# Reading an antibody interface on an archaeal UPF0235 protein

The starting design is an antibody Fv, a pair of heavy-chain and light-chain variable domains, set against the archaeal UPF0235 protein ENN11_01665 or one domain of it.

Target sequence: MYSKAISETGDGVLIDVMVVPNSKETAMEWDPWRSRVRVKVRARPAKGKANEEVVEVFSSVGPSRIIRGHRSREKTVLIEASPDEVTSFLASYLQKS

Starting design: VH: QVHLEESGGGLVKPGGSLRLSCVASGFTFDQYGMSWIRQAPGKGLEWLSYILGVDGRISNADSMKGRFTISRDNARSSLYLQVHSLRVEDTAVYYCARITAGSSPYSKYFDHWGQGTLVTVSS VL: QSALTQPPSASGTPGQRVTISCSGSSSFSPKAAIHWYQQLPGTAPKLLIYSNNNRASGVPDRFSGSRSGTSASLAISGLRSEDEADYYCAAYLLSSRSFVFGTGTKVTVL

Predicted starting complex, target first:
């Protein structure tokens, strides 16, 4: 299911996301149409503020950065953590499909 | 089977240049960081530089700055080290190695090594 | 100057237990995992122990690693003549995004 958005690499775990700015709260949902994890952030979409918040969401698991899609709602985030740690983190938000 | 094979070493005069190569096989090359490490005769291991697979981010040891340039060609599964302004103290075996992230950001290590290529700098 | 210091040599007779220390400097991060590489004479290094105490594939269980604070230790029990090699501890330093190798230890089997 959301495993389609996750790739394990020698550099860490990649997650394909869809960013939704201007949300009332920080949240994650599965987007089955895009096969991406939808990441809702409070920040406005201006000057990398949404990007900073997306990175902050994942930084609780491990050092994180956007590696593709800096100027797109569709992004790929690298998380420097084990696949098990990333999967556990996502499970706390994505129990519903 | 992961395999790494270095080439491009040889005898060169001080001030000369070489391009070292490492051909990789047995894994998805663009998903792994790669590194160069050297060892002077009778000396220990010295890390030189790495380049990540997923975004090509580079890190260099301070001792290399300005003389050595790491690069990769993912289409050819190849890692390179361009070495310039060579000095006698650059005489060493040069190894390529594959980086794995391990279970934490504090645990990167070299899980596979090539057999090395010898660079001799002598007048 | 290396952040990881090892004794230059260690020795034992066959069947003995040999330990090799790897001492981090006072500024060395206790979070950085310690790895160990074995370099047999005339060969490339190979991974022996990763993340403090995990044996790499194919490494006999007579090799073990341990970690305490900024220091680490490699133990070779049941020492054999084929264990005569150079041993290096190593770490990745996240703050500087750099790798460091220990100073190296030559193990001699008497």
């Amino acid at each position: 299911m959301y495993s389609k958005a996750i790739s394990e690499t020698g550099d860490g775990v990649l997650i394909d996301v869809m960013v939704v700015p201007n949300s009332k709260e920080t949240a994650m949902e599965w987007d089955p149409w895009r096969s991406r994890v939808r990441v809702k952030v409070r920040a406005r979409p201006a000057k990398g503020k949404a990007n900073e918040e997306v990175v902050e969401v994942f930084s609780s698991v491990g050092p994180s950065r956007i590696i593709r899609g800096h100027r797109s709602r569709e992004k790929t985030v690298l998380i420097e953590a084990s696949p098990d740690e990333v999967t556990s983190f996502l499970a706390s938000y994505l129990q519903k499909s | 089977q992961v395999h790494l094979e270095e080439s491009g070493g040889g005898l060169v005069k001080p001030g000369g240049s070489l391009r070292l190569s490492c051909v990789a096989s047995g894994f998805t090359f663009d998903q792994y960081g790669m590194s160069w490490i050297r060892q002077a005769p009778g000396k220990g291991l010295e890390w030189l530089s790495y380049i990540l697979g997923v975004d090509g981010r580079i890190s260099n040891a301070d001792s290399m700055k300005g003389r050595f340039t790491i690069s990769r060609d993912n289409a050819r599964s190849s890692l390179y080290l361009q070495v310039h302004s060579l000095r006698v103290e650059d005489t060493a075996v040069y190894y390529c190695a594959r980086i794995t992230a391990g279970s934490s950001p504090y645990s990167k290590y070299f899980d596979h090594w090539g057999q090395g290529t010898l660079v001799t700098v002598s007048s | 100057q290396s952040a990881l210091t090892q004794p230059p040599s260690a020795s034992g007779t066959p069947g003995q237990r040999v330990t090799i220390s790897c001492s981090g400097s006072s500024s060395f991060s206790p979070k950085a995992a310690i790895h160990w590489y074995q370099q047999l004479p005339g060969t490339a290094p190979k991974l022996l122990i990763y993340s403090n105490n995990n044996r790499a594939s194919g490494v006999p269980d007579r090799f073990s690693g341990s970690r305490s604070g900024t220091s680490a230790s490699l133990a070779i029990s049941g020492l054999r003549s084929e264990d005569e090699a150079d041993y290096y501890c190593a770490a990745y330093l996240l703050s500087s995004r750099s790798f460091v190798f220990g100073t190296g230890t030559k193990v001699t089997v008497l």

Every structure and binding change here is a computational prediction, not an observation. Residues are numbered sequentially along each chain.

Heavy-chain CDR-H1 and CDR-H2 gather around the target's Gly10–Asp11 loop, with the backbones of heavy-chain Gly33, Gly53 and Val54 hydrogen-bonding to Asp11. CDR-H2 also covers neighbouring strands that carry target Leu14, Arg65, Ile67 and Leu78. CDR-H3 reaches target Gly10, Pro63 and Glu80, while light-chain Arg97 sits near target Arg65.

## The CDR-H2 and CDR-H3 loops

Step 1 is heavy-chain D55G, which comes out far behind the starting design in the prediction. Asp55 forms a salt bridge with target Arg65 and rests against Ile67. With glycine there, the model finds no dependable placement for the antibody. Losing the charge pair is a likely cause, though glycine may also loosen the loop. Asp55 stays.

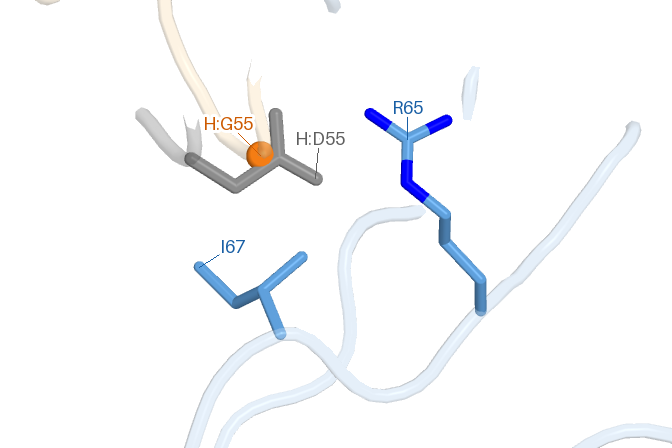
Heavy-chain D55G beside target Arg65 and Ile67, with the old side chain in gray, the new in orange and target residues in blue. Each close-up shows one of several predicted models, with close polar atoms joined by dashes; the text goes by what most predictions agree on, which may be fewer bonds.

Step 2, heavy-chain P105S, comes out ahead. Pro105 lies against target Pro63 and Glu80, whereas Ser105 meets Ala81 and hydrogen-bonds through its backbone to Glu85. Heavy-chain Ser103 gains a backbone hydrogen bond to target Ser82 and heavy-chain Lys108 a salt bridge to Glu80, although heavy-chain Val54 loses touch with Leu14. Serine has the backbone NH that proline lacks and probably lets the loop settle differently. This becomes the best design so far.

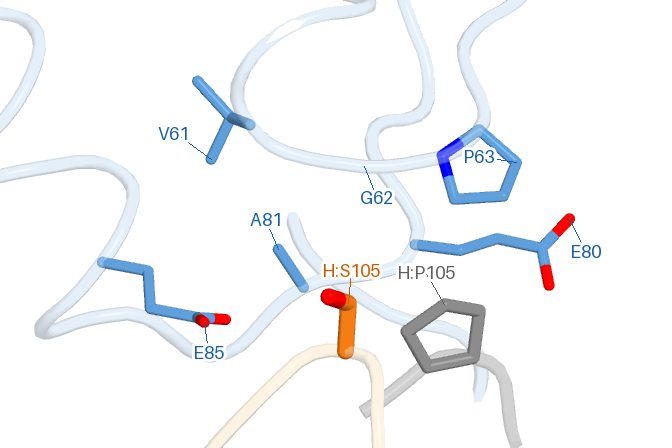
Heavy-chain P105S among target Val61, Pro63, Glu80, Ala81 and Glu85.

Heavy-chain G53R, in step 3, falls far behind. Gly53 offers a backbone hydrogen bond to target Asp11, but Arg53 pairs with target Glu56 in a different binding pose. The original arrangement may have no room for a long side chain, and a new salt bridge counts for little if the rest of the fit changes. Glycine is retained.

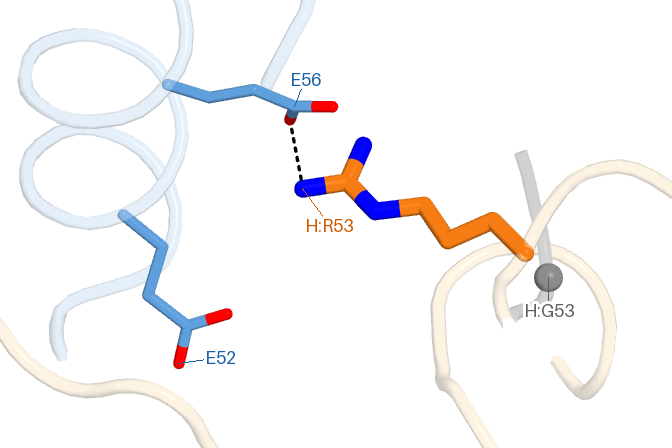
Heavy-chain G53R near target Glu52 and Glu56, with the old binder laid onto the new pose.

Step 4 makes heavy-chain V54D, and the prediction puts it far behind. Val54 nestles against target Thr9, Asp11 and Ile67, whereas the aspartate variant has no reliable pose. A carboxylate is presumably costly on a largely hydrophobic patch beside the acidic Asp11. The substitution is dropped.

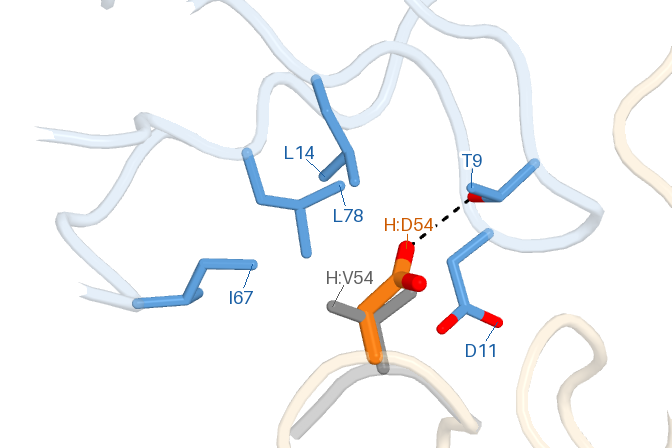
Heavy-chain V54D with target Thr9, Asp11, Leu14, Ile67 and Leu78.

In step 5, heavy-chain I99S comes out behind. Both residues only graze target Gly10, so the contacts do not explain the loss. Ile99 may support CDR-H3 from within, and it stays.

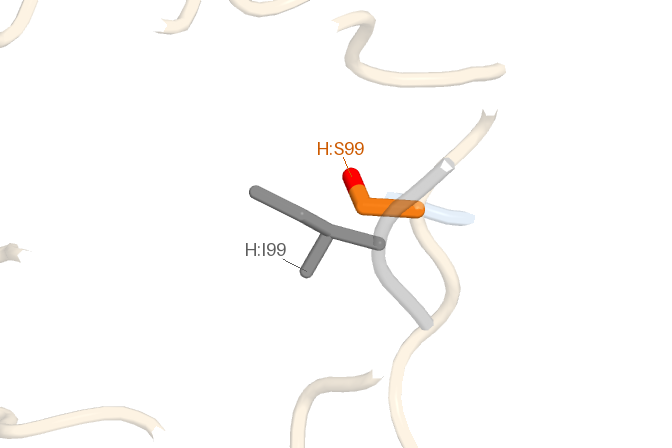
Heavy-chain I99S, with no target residue close enough to be drawn.

## The target's strands and the light-chain edge

Step 6 combines heavy-chain V54I and R57F, and the pair comes out ahead. Ile54 keeps valine's contacts and also reaches target Leu14 and Leu78. Phe57 lies against target Arg65 as Arg57 does, but without bringing two positive charges together; aromatic rings generally make good neighbours for arginine. Heavy-chain Leu52 now also touches target Glu80, and light-chain Arg97 touches Pro63. This step cannot divide the credit, and both substitutions carry forward.

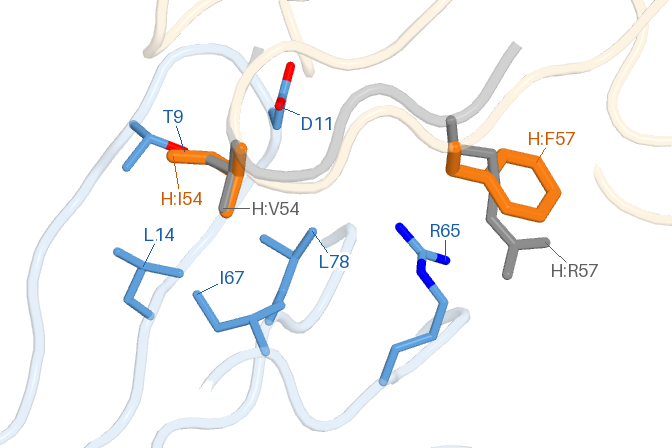
Heavy-chain V54I and R57F against target Leu14, Arg65, Ile67 and Leu78.

Light-chain Y92W, step 7, also moves ahead in the prediction. Tyr92 brushes target Glu80, and Trp92 brushes both Glu80 and Pro63. The larger ring might fill space at the rim, but such faint contacts explain little. Trp92 joins the best design so far.

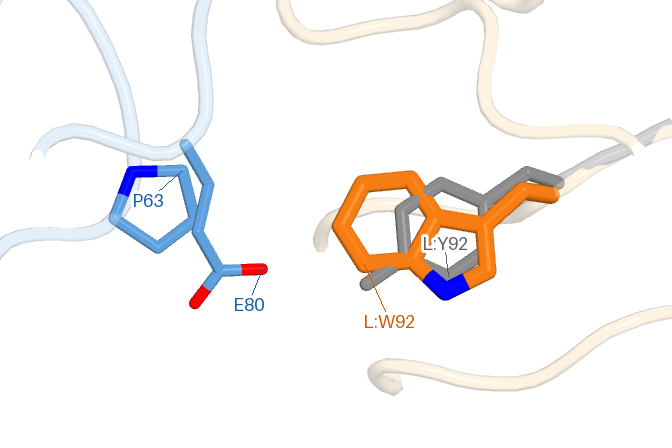
Light-chain Y92W near target Pro63 and Glu80.

Step 8, heavy-chain I54V, comes out about level. Valine gives up target Leu14 but holds the other contacts, including Ile67 and Leu78. Isoleucine's extra carbon therefore seems to matter little, which points to Phe57 as the main source of the gain in step 6. Ile54 remains.

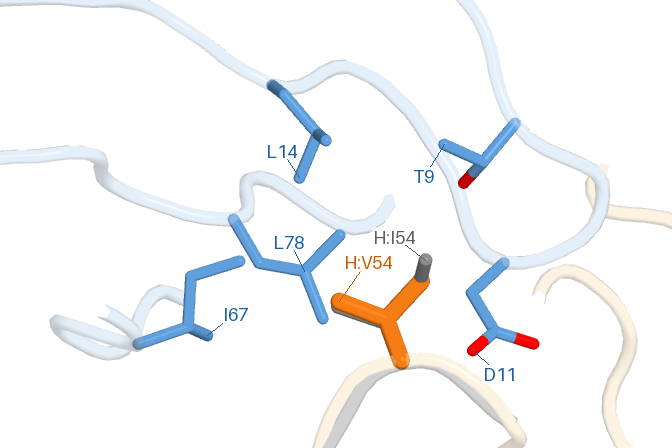
Heavy-chain I54V with target Thr9, Asp11, Leu14, Ile67 and Leu78.

## Along target Glu80 to Glu85 and the adjoining strands

With heavy-chain G102D, step 9 lands far behind. Gly102 skims target Ser82, while Asp102 makes no stable target contact. Heavy-chain Ser103 picks up target Pro83, and heavy-chain Tyr106 gains hydrogen bonds to Asp11 and Glu80. However, heavy-chain Gln31 loses its contact with Thr9 and its backbone hydrogen bonds to Gly10 and Asp11. Either added bulk or negative charge near an acidic surface could be shifting the fit. Gly102 is kept.

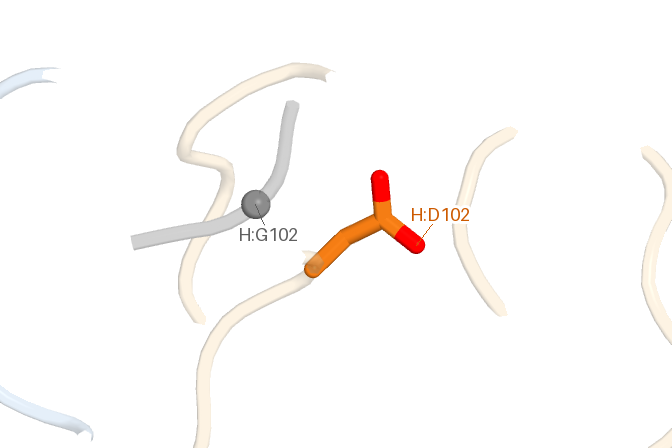
Heavy-chain G102D, with no target residue near enough to appear.

Step 10 tries heavy-chain S105G, which trails by a wide margin. In the best design so far, Ser105 hydrogen-bonds to the backbone of target Val61 and touches Ala81. Glycine loses both, keeping only the backbone hydrogen bond to Glu85. A free NH thus appears insufficient, and the small hydroxyl side chain seems to contribute in its own right. Serine stays.

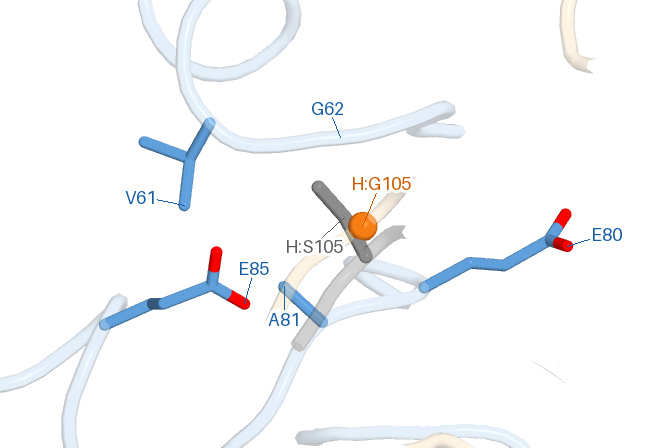
Heavy-chain S105G with target Val61, Ala81 and Glu85.

Heavy-chain L52F comes out far behind in step 11. Leu52 fits against target Asp11 and Glu80, and Phe52 adds Arg65 and Leu78. More contact need not mean a better fit, and the rigid ring may crowd this spot. Leucine is retained.

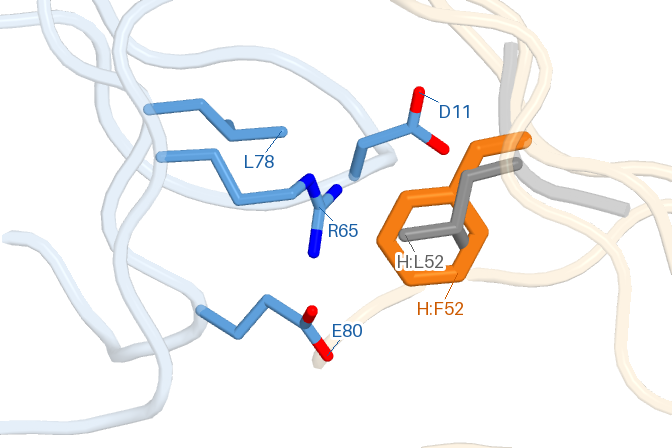
Heavy-chain L52F among target Asp11, Arg65, Leu78 and Glu80.

Step 12, heavy-chain S104T, leaves the prediction essentially unchanged. Either residue makes only glancing contact with target Ser82 and Glu85, so the added methyl group apparently finds little to do. Ser104 stays.

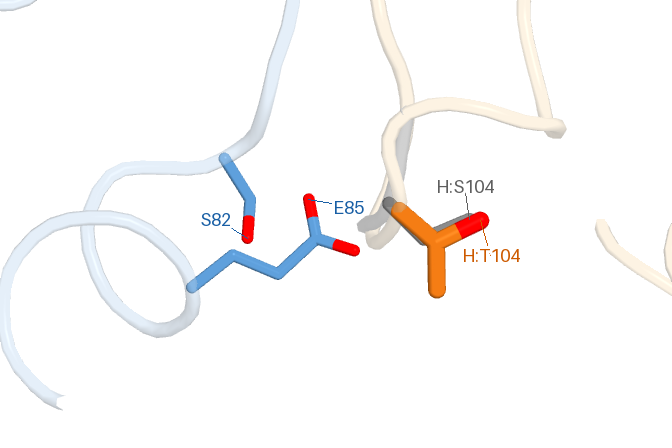
Heavy-chain S104T near target Ser82 and Glu85.

In step 13, heavy-chain I54L falls behind. Leucine keeps target Thr9, Asp11 and Leu14 but loses Ile67 and Leu78, both of which isoleucine and valine reach in step 8. Those two residues branch at the β-carbon, next to the backbone, while leucine branches farther out. Shape therefore seems to matter alongside hydrophobicity, and Ile54 is kept.

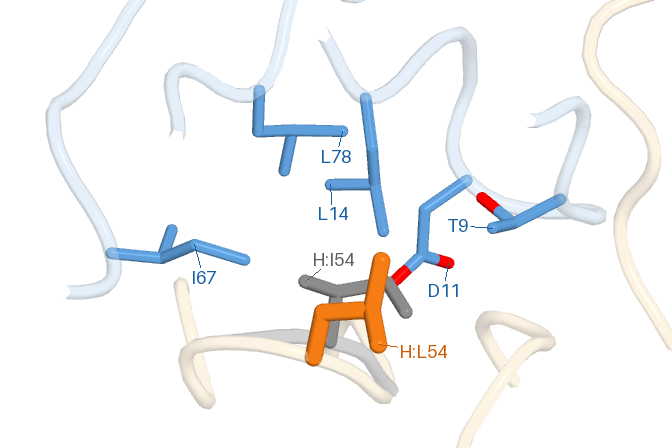
Heavy-chain I54L with target Thr9, Asp11, Leu14, Ile67 and Leu78.

## Around target Asp11, Arg65 and Glu80

Step 14 introduces heavy-chain A101I, which comes out ahead. Ala101 contributes a backbone hydrogen bond to target Gly10. Ile101 trades it for side-chain contact with Asp11, Glu80 and Ala81, probably filling a gap between two target loops. Even acidic residues have nonpolar carbons for a hydrophobic group to lean on. This is now the best design so far.

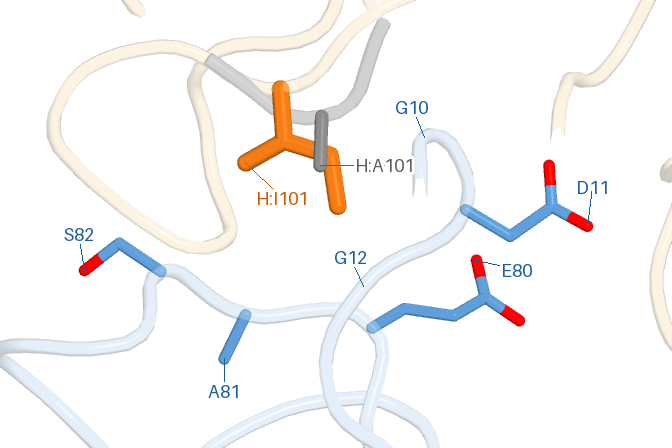
Heavy-chain A101I beside target Gly10, Asp11, Glu80 and Ala81.

Step 15 restores two starting residues with heavy-chain F57R and S105P, and comes out behind. Arg57 again puts positive charge beside target Arg65. Pro105 touches Gly62 and Ala81 but lacks serine's hydrogen bonds to Val61 and Glu85. Light-chain Arg97 gains a salt bridge to target Glu80 while leaving Pro63, and heavy-chain Leu52 loses Glu80. The result agrees with steps 2 and 6, though the cost cannot be split between the substitutions. Neither is adopted.

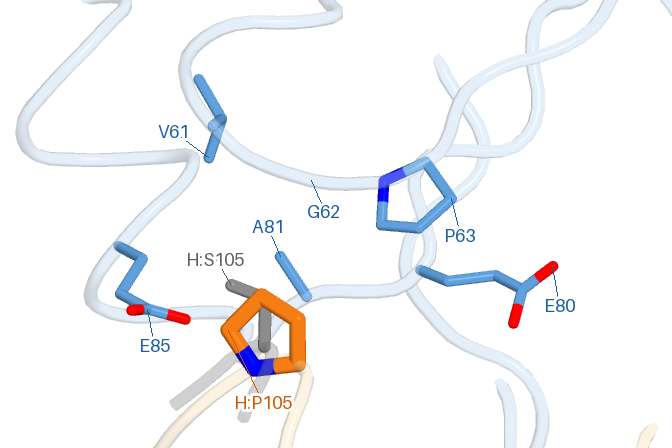
The S105P site of the heavy-chain F57R and S105P pair, with target Val61, Gly62, Ala81 and Glu85.

The prediction places heavy-chain L52H, step 16, far behind. Where leucine simply rests on target Asp11 and Glu80, His52 hydrogen-bonds to the Asp11 backbone and touches Leu78 and Glu80. Heavy-chain Thr100 and Lys108 gain contacts too, including a salt bridge from Lys108 to Asp11. Yet heavy-chain Gly33, Gly53 and Ile54 all lose their backbone hydrogen bonds to Asp11, which probably outweighs these additions. Leu52 remains.

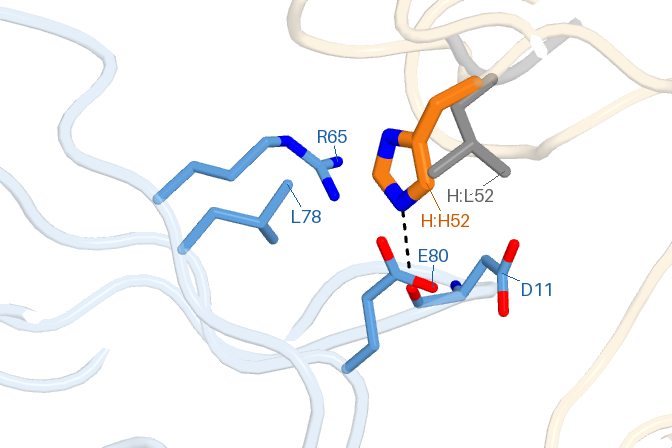
Heavy-chain L52H among target Asp11, Arg65, Leu78 and Glu80.

Step 17, heavy-chain L52R, likewise comes out far behind. Arg52 keeps leucine's neighbours, adds target Leu78 and forms a salt bridge with Glu80, but it also approaches the like-charged Arg65. Light-chain Arg97 gains a bridge to Glu80 and heavy-chain Ile101 reaches Ser82. Meanwhile, heavy-chain Asp55, Phe57 and Ser105 lose their contacts with target Ile67, Arg65 and Val61, respectively. With aromatic, polar and charged replacements all faring poorly, a tight space suited to leucine is the simplest inference. Leucine stays.

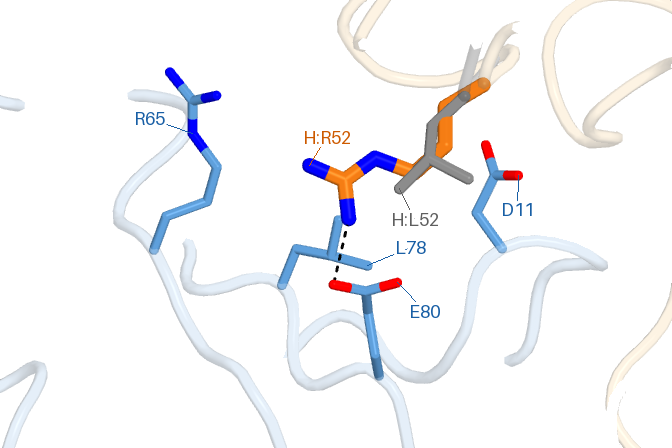
Heavy-chain L52R among target Asp11, Arg65, Leu78 and Glu80.

## The whole interface

The best design overall is the one from step 14, carrying heavy-chain V54I, R57F, A101I and P105S with light-chain Y92W. It comes out far ahead of the start in predicted binding, and its interface is modelled with confidence.

Final design: VH: QVHLEESGGGLVKPGGSLRLSCVASGFTFDQYGMSWIRQAPGKGLEWLSYILGIDGFISNADSMKGRFTISRDNARSSLYLQVHSLRVEDTAVYYCARITIGSSSYSKYFDHWGQGTLVTVSS VL: QSALTQPPSASGTPGQRVTISCSGSSSFSPKAAIHWYQQLPGTAPKLLIYSNNNRASGVPDRFSGSRSGTSASLAISGLRSEDEADYYCAAWLLSSRSFVFGTGTKVTVL

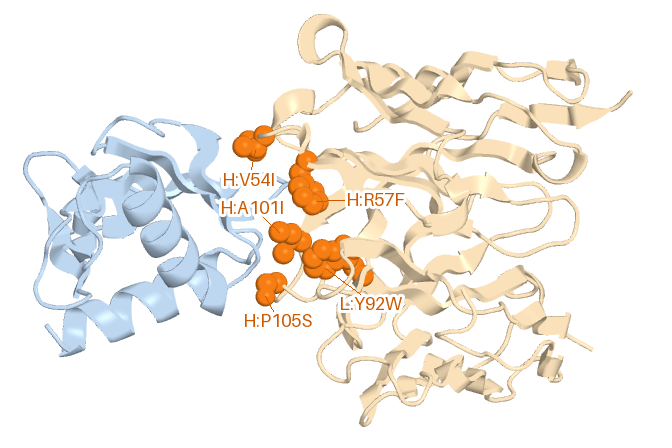
The final complex, with the target in pale blue, the binder in pale orange and side chains that differ from the start as orange spheres.

The predictions favor a binder that holds target Asp11 through the backbones of heavy-chain residues 33, 53 and 54, with glycine at 53 and leucine at 52. Heavy-chain position 54 suits a β-branched hydrophobic residue, isoleucine or valine, against target Ile67 and Leu78. Target Arg65 is best met by an acid at heavy-chain 55 and, apparently, an aromatic ring at 57.

In heavy-chain CDR-H3, they favor Ile101 between target Asp11 and Glu80, and Ser105 for hydrogen bonds to Val61 and Glu85, with Lys108 pairing with Glu80. Heavy-chain Ile99, Gly102 and light-chain Trp92 are preferred despite little direct contact, while heavy-chain 104 accepts serine or threonine.

In the heavy chain, the predictions argue against rings or arginine at 52, arginine at 53, aspartate at 54 or 102, and glycine at 55 or 105. They also discourage adding contacts at the expense of the backbone hydrogen bonds around target Gly10 and Asp11.